# Design review: a nanobody against TFB5

The target was general transcription and DNA repair factor IIH subunit TFB5, from Pezizomycotina.

Target sequence: MPRAVKGVLVECDPSIKAIILKIDEDHHHAFIVEDLDEDHLVVKEAKLAELKERLEKILEKTQMMEKDDDSDPDQPG

Starting nanobody, numbered sequentially along the chain: QLQLVESGGGLVQAGGSMRLSCAASRNVFFMTMGWHRQAPGKQRELVAKIFVARTDYADSVKGRFTISRDNTKNTVYLQMNSLKVEDTAVYYCAATLGSRGRSYWGQGTQVTVSS

Folding the sequences together gives this model.
């Protein structure tokens, strides 16, 4: 009997989701159980901490310049 | 459903400090988390927001308030220092996805700053 992979539902905006999917692709799909819709992914529970760390490193490399980058494009409705 | 529960509010003297907590019922690491406040008779205003490692603050609280998060507990904090009477308000925790995404709100916690 194959062992089930426990997943965690996460909500994220599309730009962050695109980065996560790229991380997943670059690591032989080690992180994502299922891509549900524009704002939702199911991430392997055992890999969530590593995914968070890799995402943080990518965002840290983003320059904190105010030229073309807003601090965060999210706007609550 | 995502539920947000604020805690840590109460009465504090001007010049004092207080820390608010917002506990989320599920993972919110990839959402924008924020604190808003509403004083009596005023419109609700953004106080601080955090997305991953990026933070932003209202001008009126810069240098006095710090937003942070503990990803292992799905909890967001607002450390409030050098409190002023004008900081008196109900403070709400919010979780949002971009301009077209859902917004989730807590019930609020009262902060009262006495002179």
């Amino acid at each position: 009997m194959p062992r089930a992979v426990k997943g965690v539902l996460v909500e994220c905006d599309p730009s962050i989701k695109a980065i996560i999917l790229k991380i997943d692709e670059d690591h032989h799909h080690a992180f994502i159980v299922e891509d549900l819709d524009e704002d939702h992914l199911v991430v392997k529970e055992a890999k969530l901490a590593e995914l968070k760390e890799r995402l943080e490193k990518i965002l840290e490399k983003t320059q904190m310049m105010e030229k073309d980058d807003d601090s965060d494009p999210d706007q609550p409705g | 459903q995502l539920q947000l529960v604020e805690s840590g509010g109460g009465l504090v003297q001007a010049g004092g400090s207080m820390r608010l907590s917002c506990a989320a019922s599920r993972n919110v690491f990839f959402m924008t988390m924020g604190w808003h406040r509403q004083a009596p008779g005023k419109q609700r205003e953004l106080v601080a927001k955090i997305f991953v490692a990026r933070t932003d603050y209202a001008d009126s609280v810069k240098g006095r308030f710090t937003i942070s998060r503990d990803n292992t507990k799905n909890t967001v904090y607002l450390q409030m220092n050098s409190l002023k009477v004008e900081d008196t308000a109900v403070y709400y925790c919010a979780a949002t996805l971009g301009s077209r995404g859902r917004s989730y709100w807590g019930q609020g916690t009262q902060v009262t700053v006495s002179s």

All structures and binding outcomes here were computed, not measured.

## 1. F30→W + R100→M

With F30→W + R100→M, the binder was predicted to grip the target more loosely than the starting design. F30 had nestled among target V10, C12, I20, L48, L51, K52 and L55, while R100 touched target P14 and paired with E38. The variant could not be placed reliably, and the two effects could not be separated.

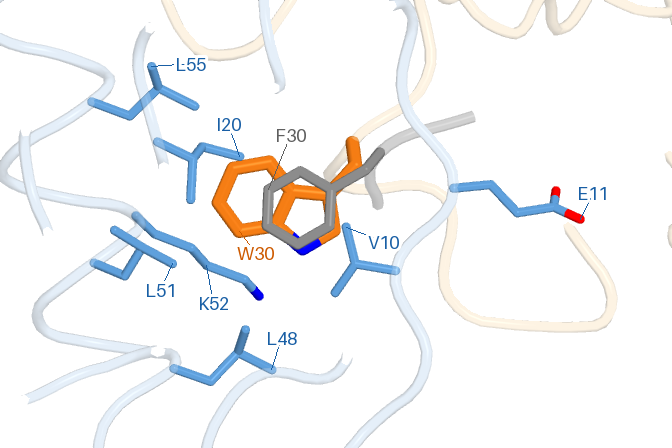
F30→W, with the old side chain gray, the new one orange, and target residues including V10, I20 and L55 blue. The close-ups each come from a single predicted structure, whose polar contacts are dashed; the discussion ignores those that don't recur across predictions.

## 2. F30→N + F51→H + A53→Y + L97→Y

Predicted affinity for this four-substitution variant went down. Binder F30, F51 and L97 had supplied nonpolar contacts, including those with target I20, I16 and C12 respectively, while A53 grazed target E56. More polar or bulkier replacements may have spoiled that fit, but no dependable model emerged.

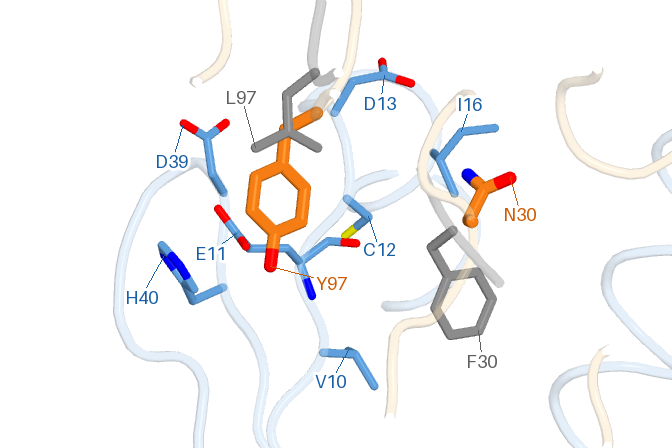
F30→N and L97→Y, laid onto the earlier pose near target V10, C12 and D39.

## 3. F30→W

F30→W alone made a likely poorer binder in the predictions, with no trustworthy placement. The largely hydrophobic target pocket around this CDR1 residue may be too tight for an indole. The starting design remained the parent sequence, the best so far and the basis for further substitutions.

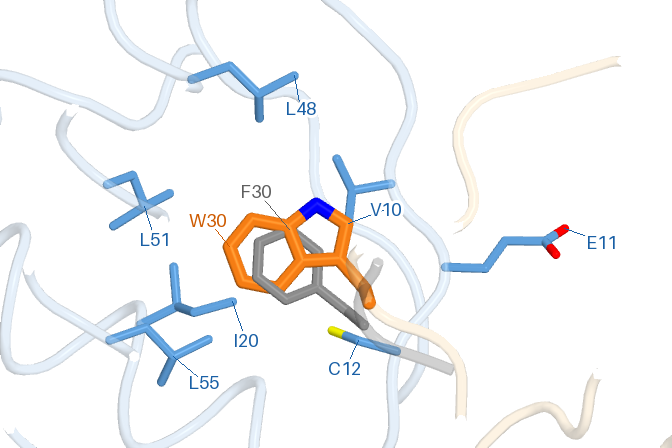
F30→W among target V10, I20, L48, L51 and L55.

## 4. F29→Y + F51→N + R54→P + S103→Y

Introducing these four substitutions lowered predicted binding. F29 had rested on target K52 and F51 on target I16, whereas binder R54 and S103 had no lasting contacts. Losing the F51 ring or constraining CDR2 with proline could have hurt, but the variant's position was too uncertain to tell.

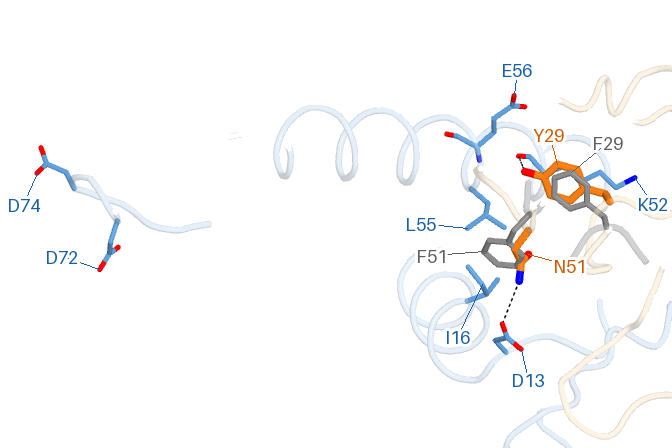
F29→Y and F51→N near target I16, K52 and L55.

## 5. Y104→L

Once Y104→L was made, the binder was expected to hold the target less tightly than the parent sequence. In CDR3, Y104 had both lain against target E11 and hydrogen-bonded to it. Leucine lacks the ring and hydroxyl, a plausible explanation, though no reliable complex was available to check it.

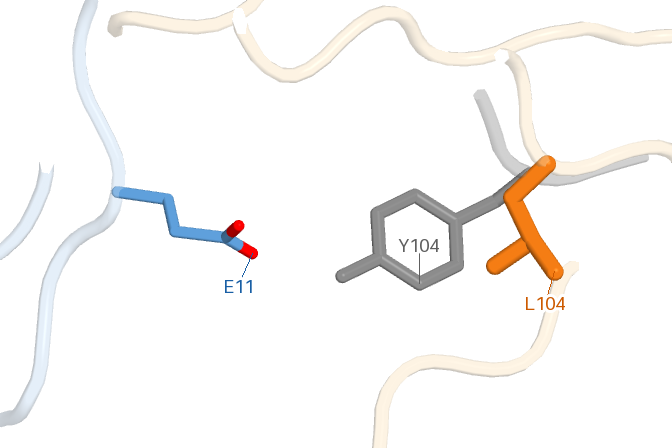
Y104→L, laid onto the earlier pose beside target E11.

## 6. V52→I

Predicted affinity for the V52→I variant went up. This CDR2 residue touched target E56 and L59 both before and after, although the binder shifted. Isoleucine's extra carbon may have filled the space against the target helix more fully. The substitution was carried forward.

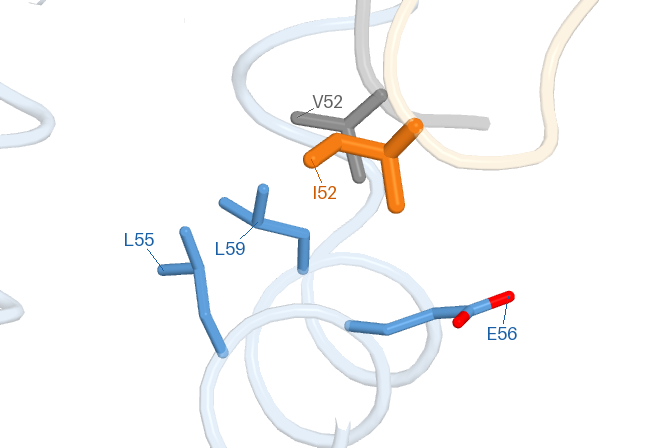
V52→I beside target L55, E56 and L59.

## 7. N27→Q + T32→P

N27→Q + T32→P gave a binder predicted to be better than the parent sequence. In CDR1, Q27 kept the contact with target V8 and added a hydrogen bond to K52, perhaps through its longer reach. Binder position 32 had no steady contact either way, though proline may have stiffened the loop. Neither substitution was tested alone, and both were kept.

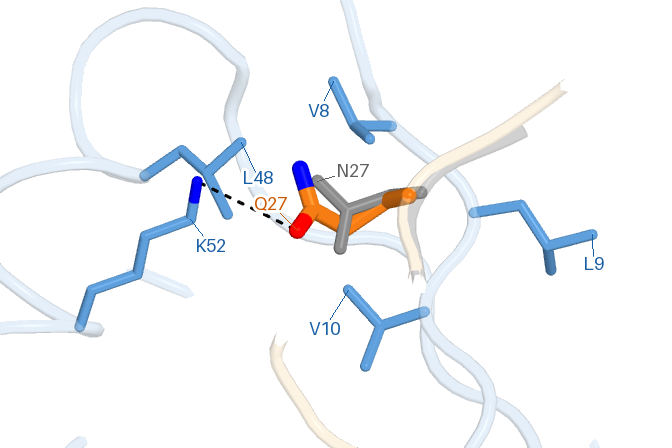
N27→Q near target V8 and K52.

## 8. R26→H + L97→T

Introducing R26→H + L97→T sharply lowered computed binding. Binder R26 had touched target L9 and formed a salt bridge with E11; the shorter, mostly neutral histidine did neither. Binder L97 had spanned target E11, C12, D13 and D39, but threonine reached only E11. Binder S99 also switched its hydrogen bond from target D13 to D39. Either substitution could have caused the drop.

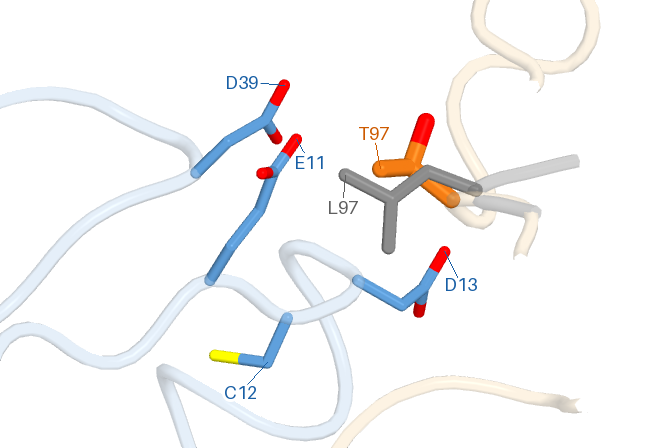
L97→T beside target E11, C12, D13 and D39.

## 9. Q27→N + F51→L + G98→P + R102→K

With these four substitutions, the modeled grip was far looser than that of the parent sequence. The binder sat differently: position 27 moved from target V8 and K52 to E11, and position 51 from target I16 to E56 and E60. Binder G98 had grazed target D13, whereas proline met I16, I19 and L59. Binder position 102 lost its salt bridges to target E11 and D39. Proline may have reshaped CDR3, but its effect was not isolated.

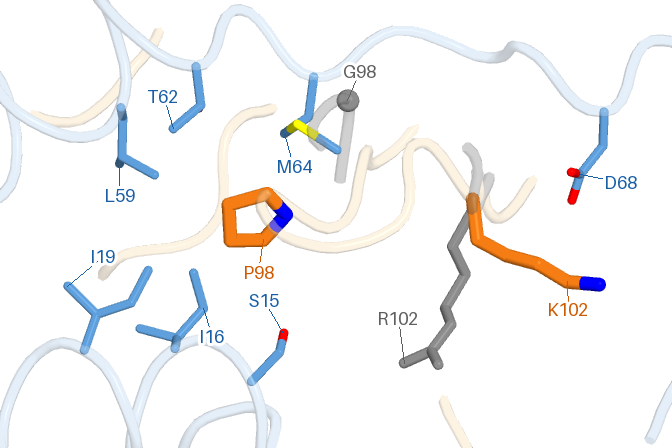
G98→P and R102→K near target I16, I19 and L59, with the old binder laid onto the new pose.

## 10. F29→Q

Predicted affinity for the F29→Q variant fell steeply. The CDR1 ring had lain against target K52, while glutamine only brushed L48 and K52. The binder shifted, bringing its A53 against target E56 but separating its R26, N71 and R100 from their packing or hydrogen-bond contacts with target L9, K52 and D39, respectively. A flat ring probably suited the lysine's hydrocarbon stem better than an amide did.

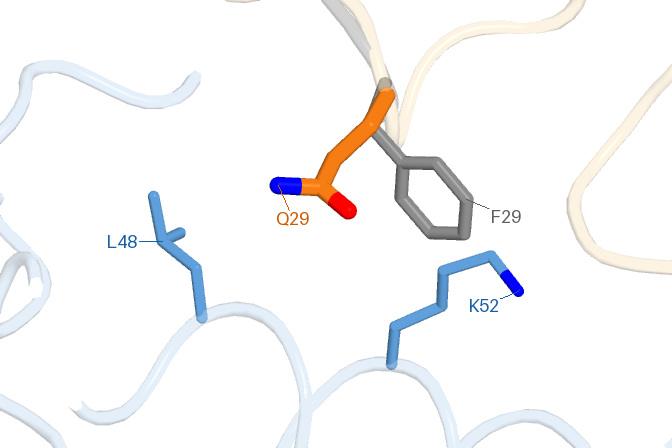
F29→Q beside target L48 and K52.

## 11. F29→W + A53→G + R100→K + R102→K

Together, these substitutions made a likely better binder than the parent sequence, as modeled. W29 kept a ring on target K52, and G53 came just within reach of target E56. K100 retained salt bridges to target E38 and D39 and now nestled against both, rather than D39 alone. K102 kept the bridge to target E11 but lost the one to D39. These modest changes did not single out a cause. All four were carried forward.

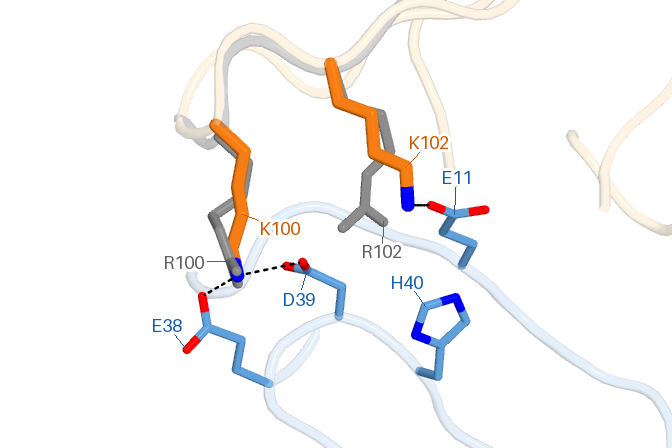
R100→K and R102→K near target E11, E38 and D39.

## 12. F51→P

Introducing F51→P greatly reduced predicted binding and left no credible placement. In CDR2, F51 had covered target I16. Proline both removes the aromatic ring and restricts the backbone, so lost packing, a distorted loop or both could have been responsible.

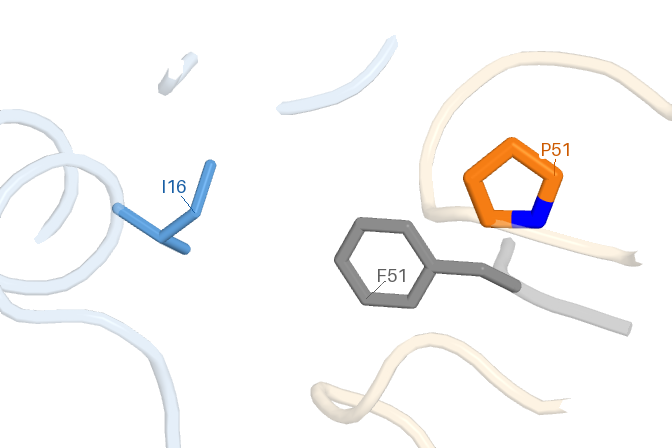
F51→P beside target I16.

## 13. I52→N

Once I52→N was made, the binder was predicted to grip far more loosely than the parent sequence. In the parent, I52 lay along target L55, E56 and L59. The variant's arrangement was unresolved, but a polar amide probably made a poor partner for the two leucines.

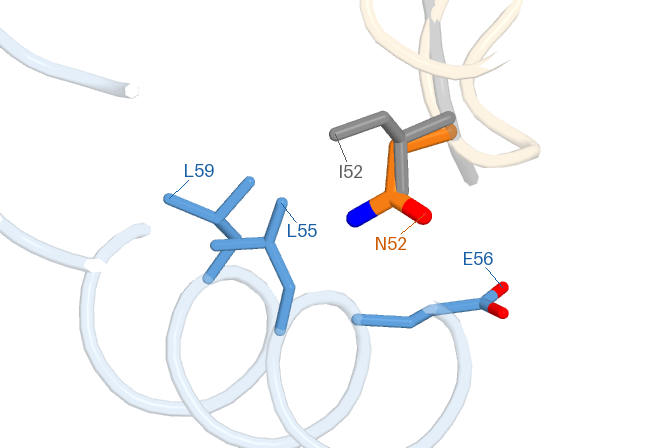
I52→N, laid onto the earlier pose beside target L55, E56 and L59.

## 14. L97→D

Predicted affinity for the L97→D variant dropped sharply. L97 had fitted against target E11, C12, D13 and D39, three of them acidic. Aspartate presumably traded nonpolar packing for charge repulsion, although the complex could not be modeled with confidence.

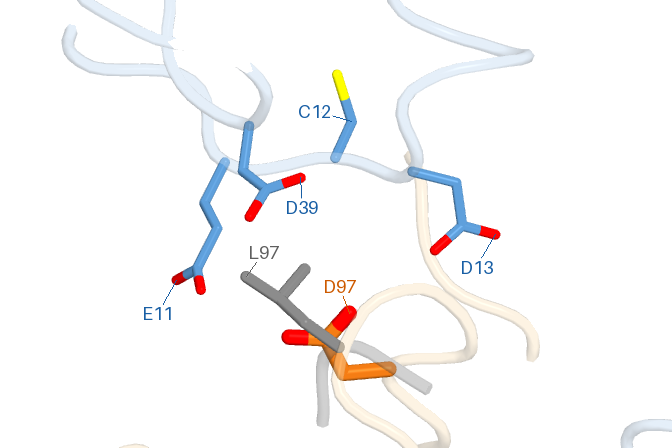
L97→D among target E11, C12, D13 and D39.

## 15. W29→F + L97→G + G98→N + K102→Q

This combination yielded a binder expected to be far poorer than the parent sequence. F29 still touched target K52, but G97 replaced leucine's broad packing with a backbone hydrogen bond to target D13. Binder positions 98 and 99 gave up their hydrogen bonds to D13, with N98 meeting target D39 and S99 bonding to target E38 and D39. Binder K100 stopped packing against D39, and Q102 lost the salt bridge to target E11. This CDR3 rearrangement apparently outweighed a new bridge from binder R54 to target D69.

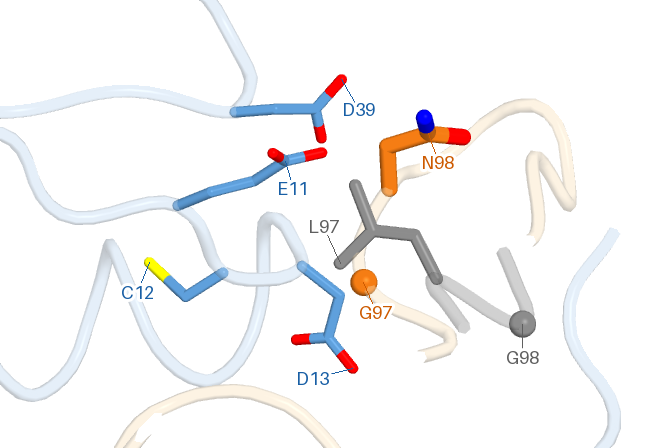
L97→G and G98→N near target E11, C12, D13 and D39.

## 16. Q27→N + W29→F + K100→S + K102→R

Introducing these four substitutions cut predicted binding heavily. N27 and F29 kept their contacts with target V8 and K52, and R102 bridged target D39 as well as E11. S100, however, only skimmed target D13 and D39, forfeiting lysine's salt bridges to E38 and D39. That lost charge was the most visible explanation, though the three reversions may have contributed.

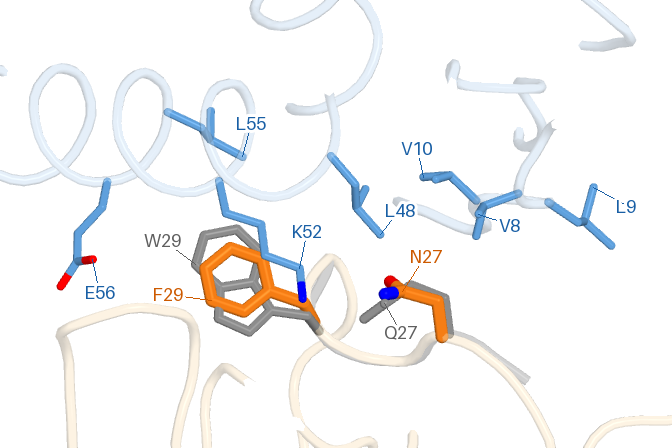
Q27→N and W29→F near target V8, L48 and K52.

## The resulting design and what the target favors

Variant 11 was the best overall and was predicted to bind far better than the start, with a confidently modeled interface. It carried N27→Q + F29→W + T32→P + V52→I + A53→G + R100→K + R102→K.

Final sequence: QLQLVESGGGLVQAGGSMRLSCAASRQVWFMPMGWHRQAPGKQRELVAKIFIGRTDYADSVKGRFTISRDNTKNTVYLQMNSLKVEDTAVYYCAATLGSKGKSYWGQGTQVTVSS

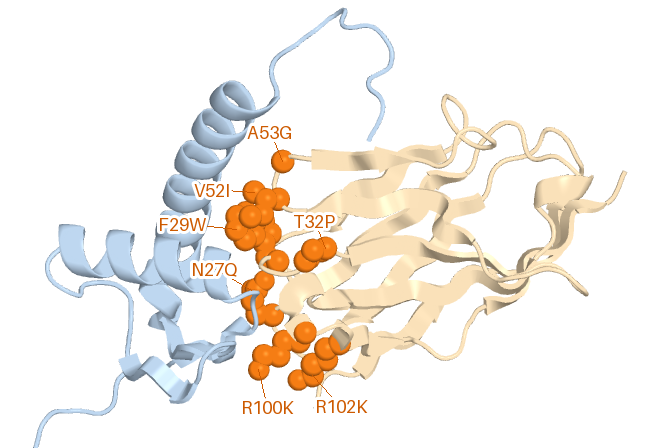
The final complex, with the target pale blue, the binder pale orange and side chains that differ from the start as orange spheres.

Against the target's helices, the predictions favored nonpolar binder side chains: F30 in the pocket, an aromatic ring at 29 on target K52, F51 on target I16, and isoleucine at 52 along target L55 and L59. At the acidic patch of target E11, D13, E38 and D39, they favored binder L97 for packing, positive charges at 26, 100 and 102, and hydrogen bonds from G98, S99 and Y104. The case for those positive charges rested on contacts and combined substitutions.

Single substitutions argued for avoiding tryptophan at binder position 30, amides at 29 or 52, proline at 51, an acid at 97 and leucine at 104.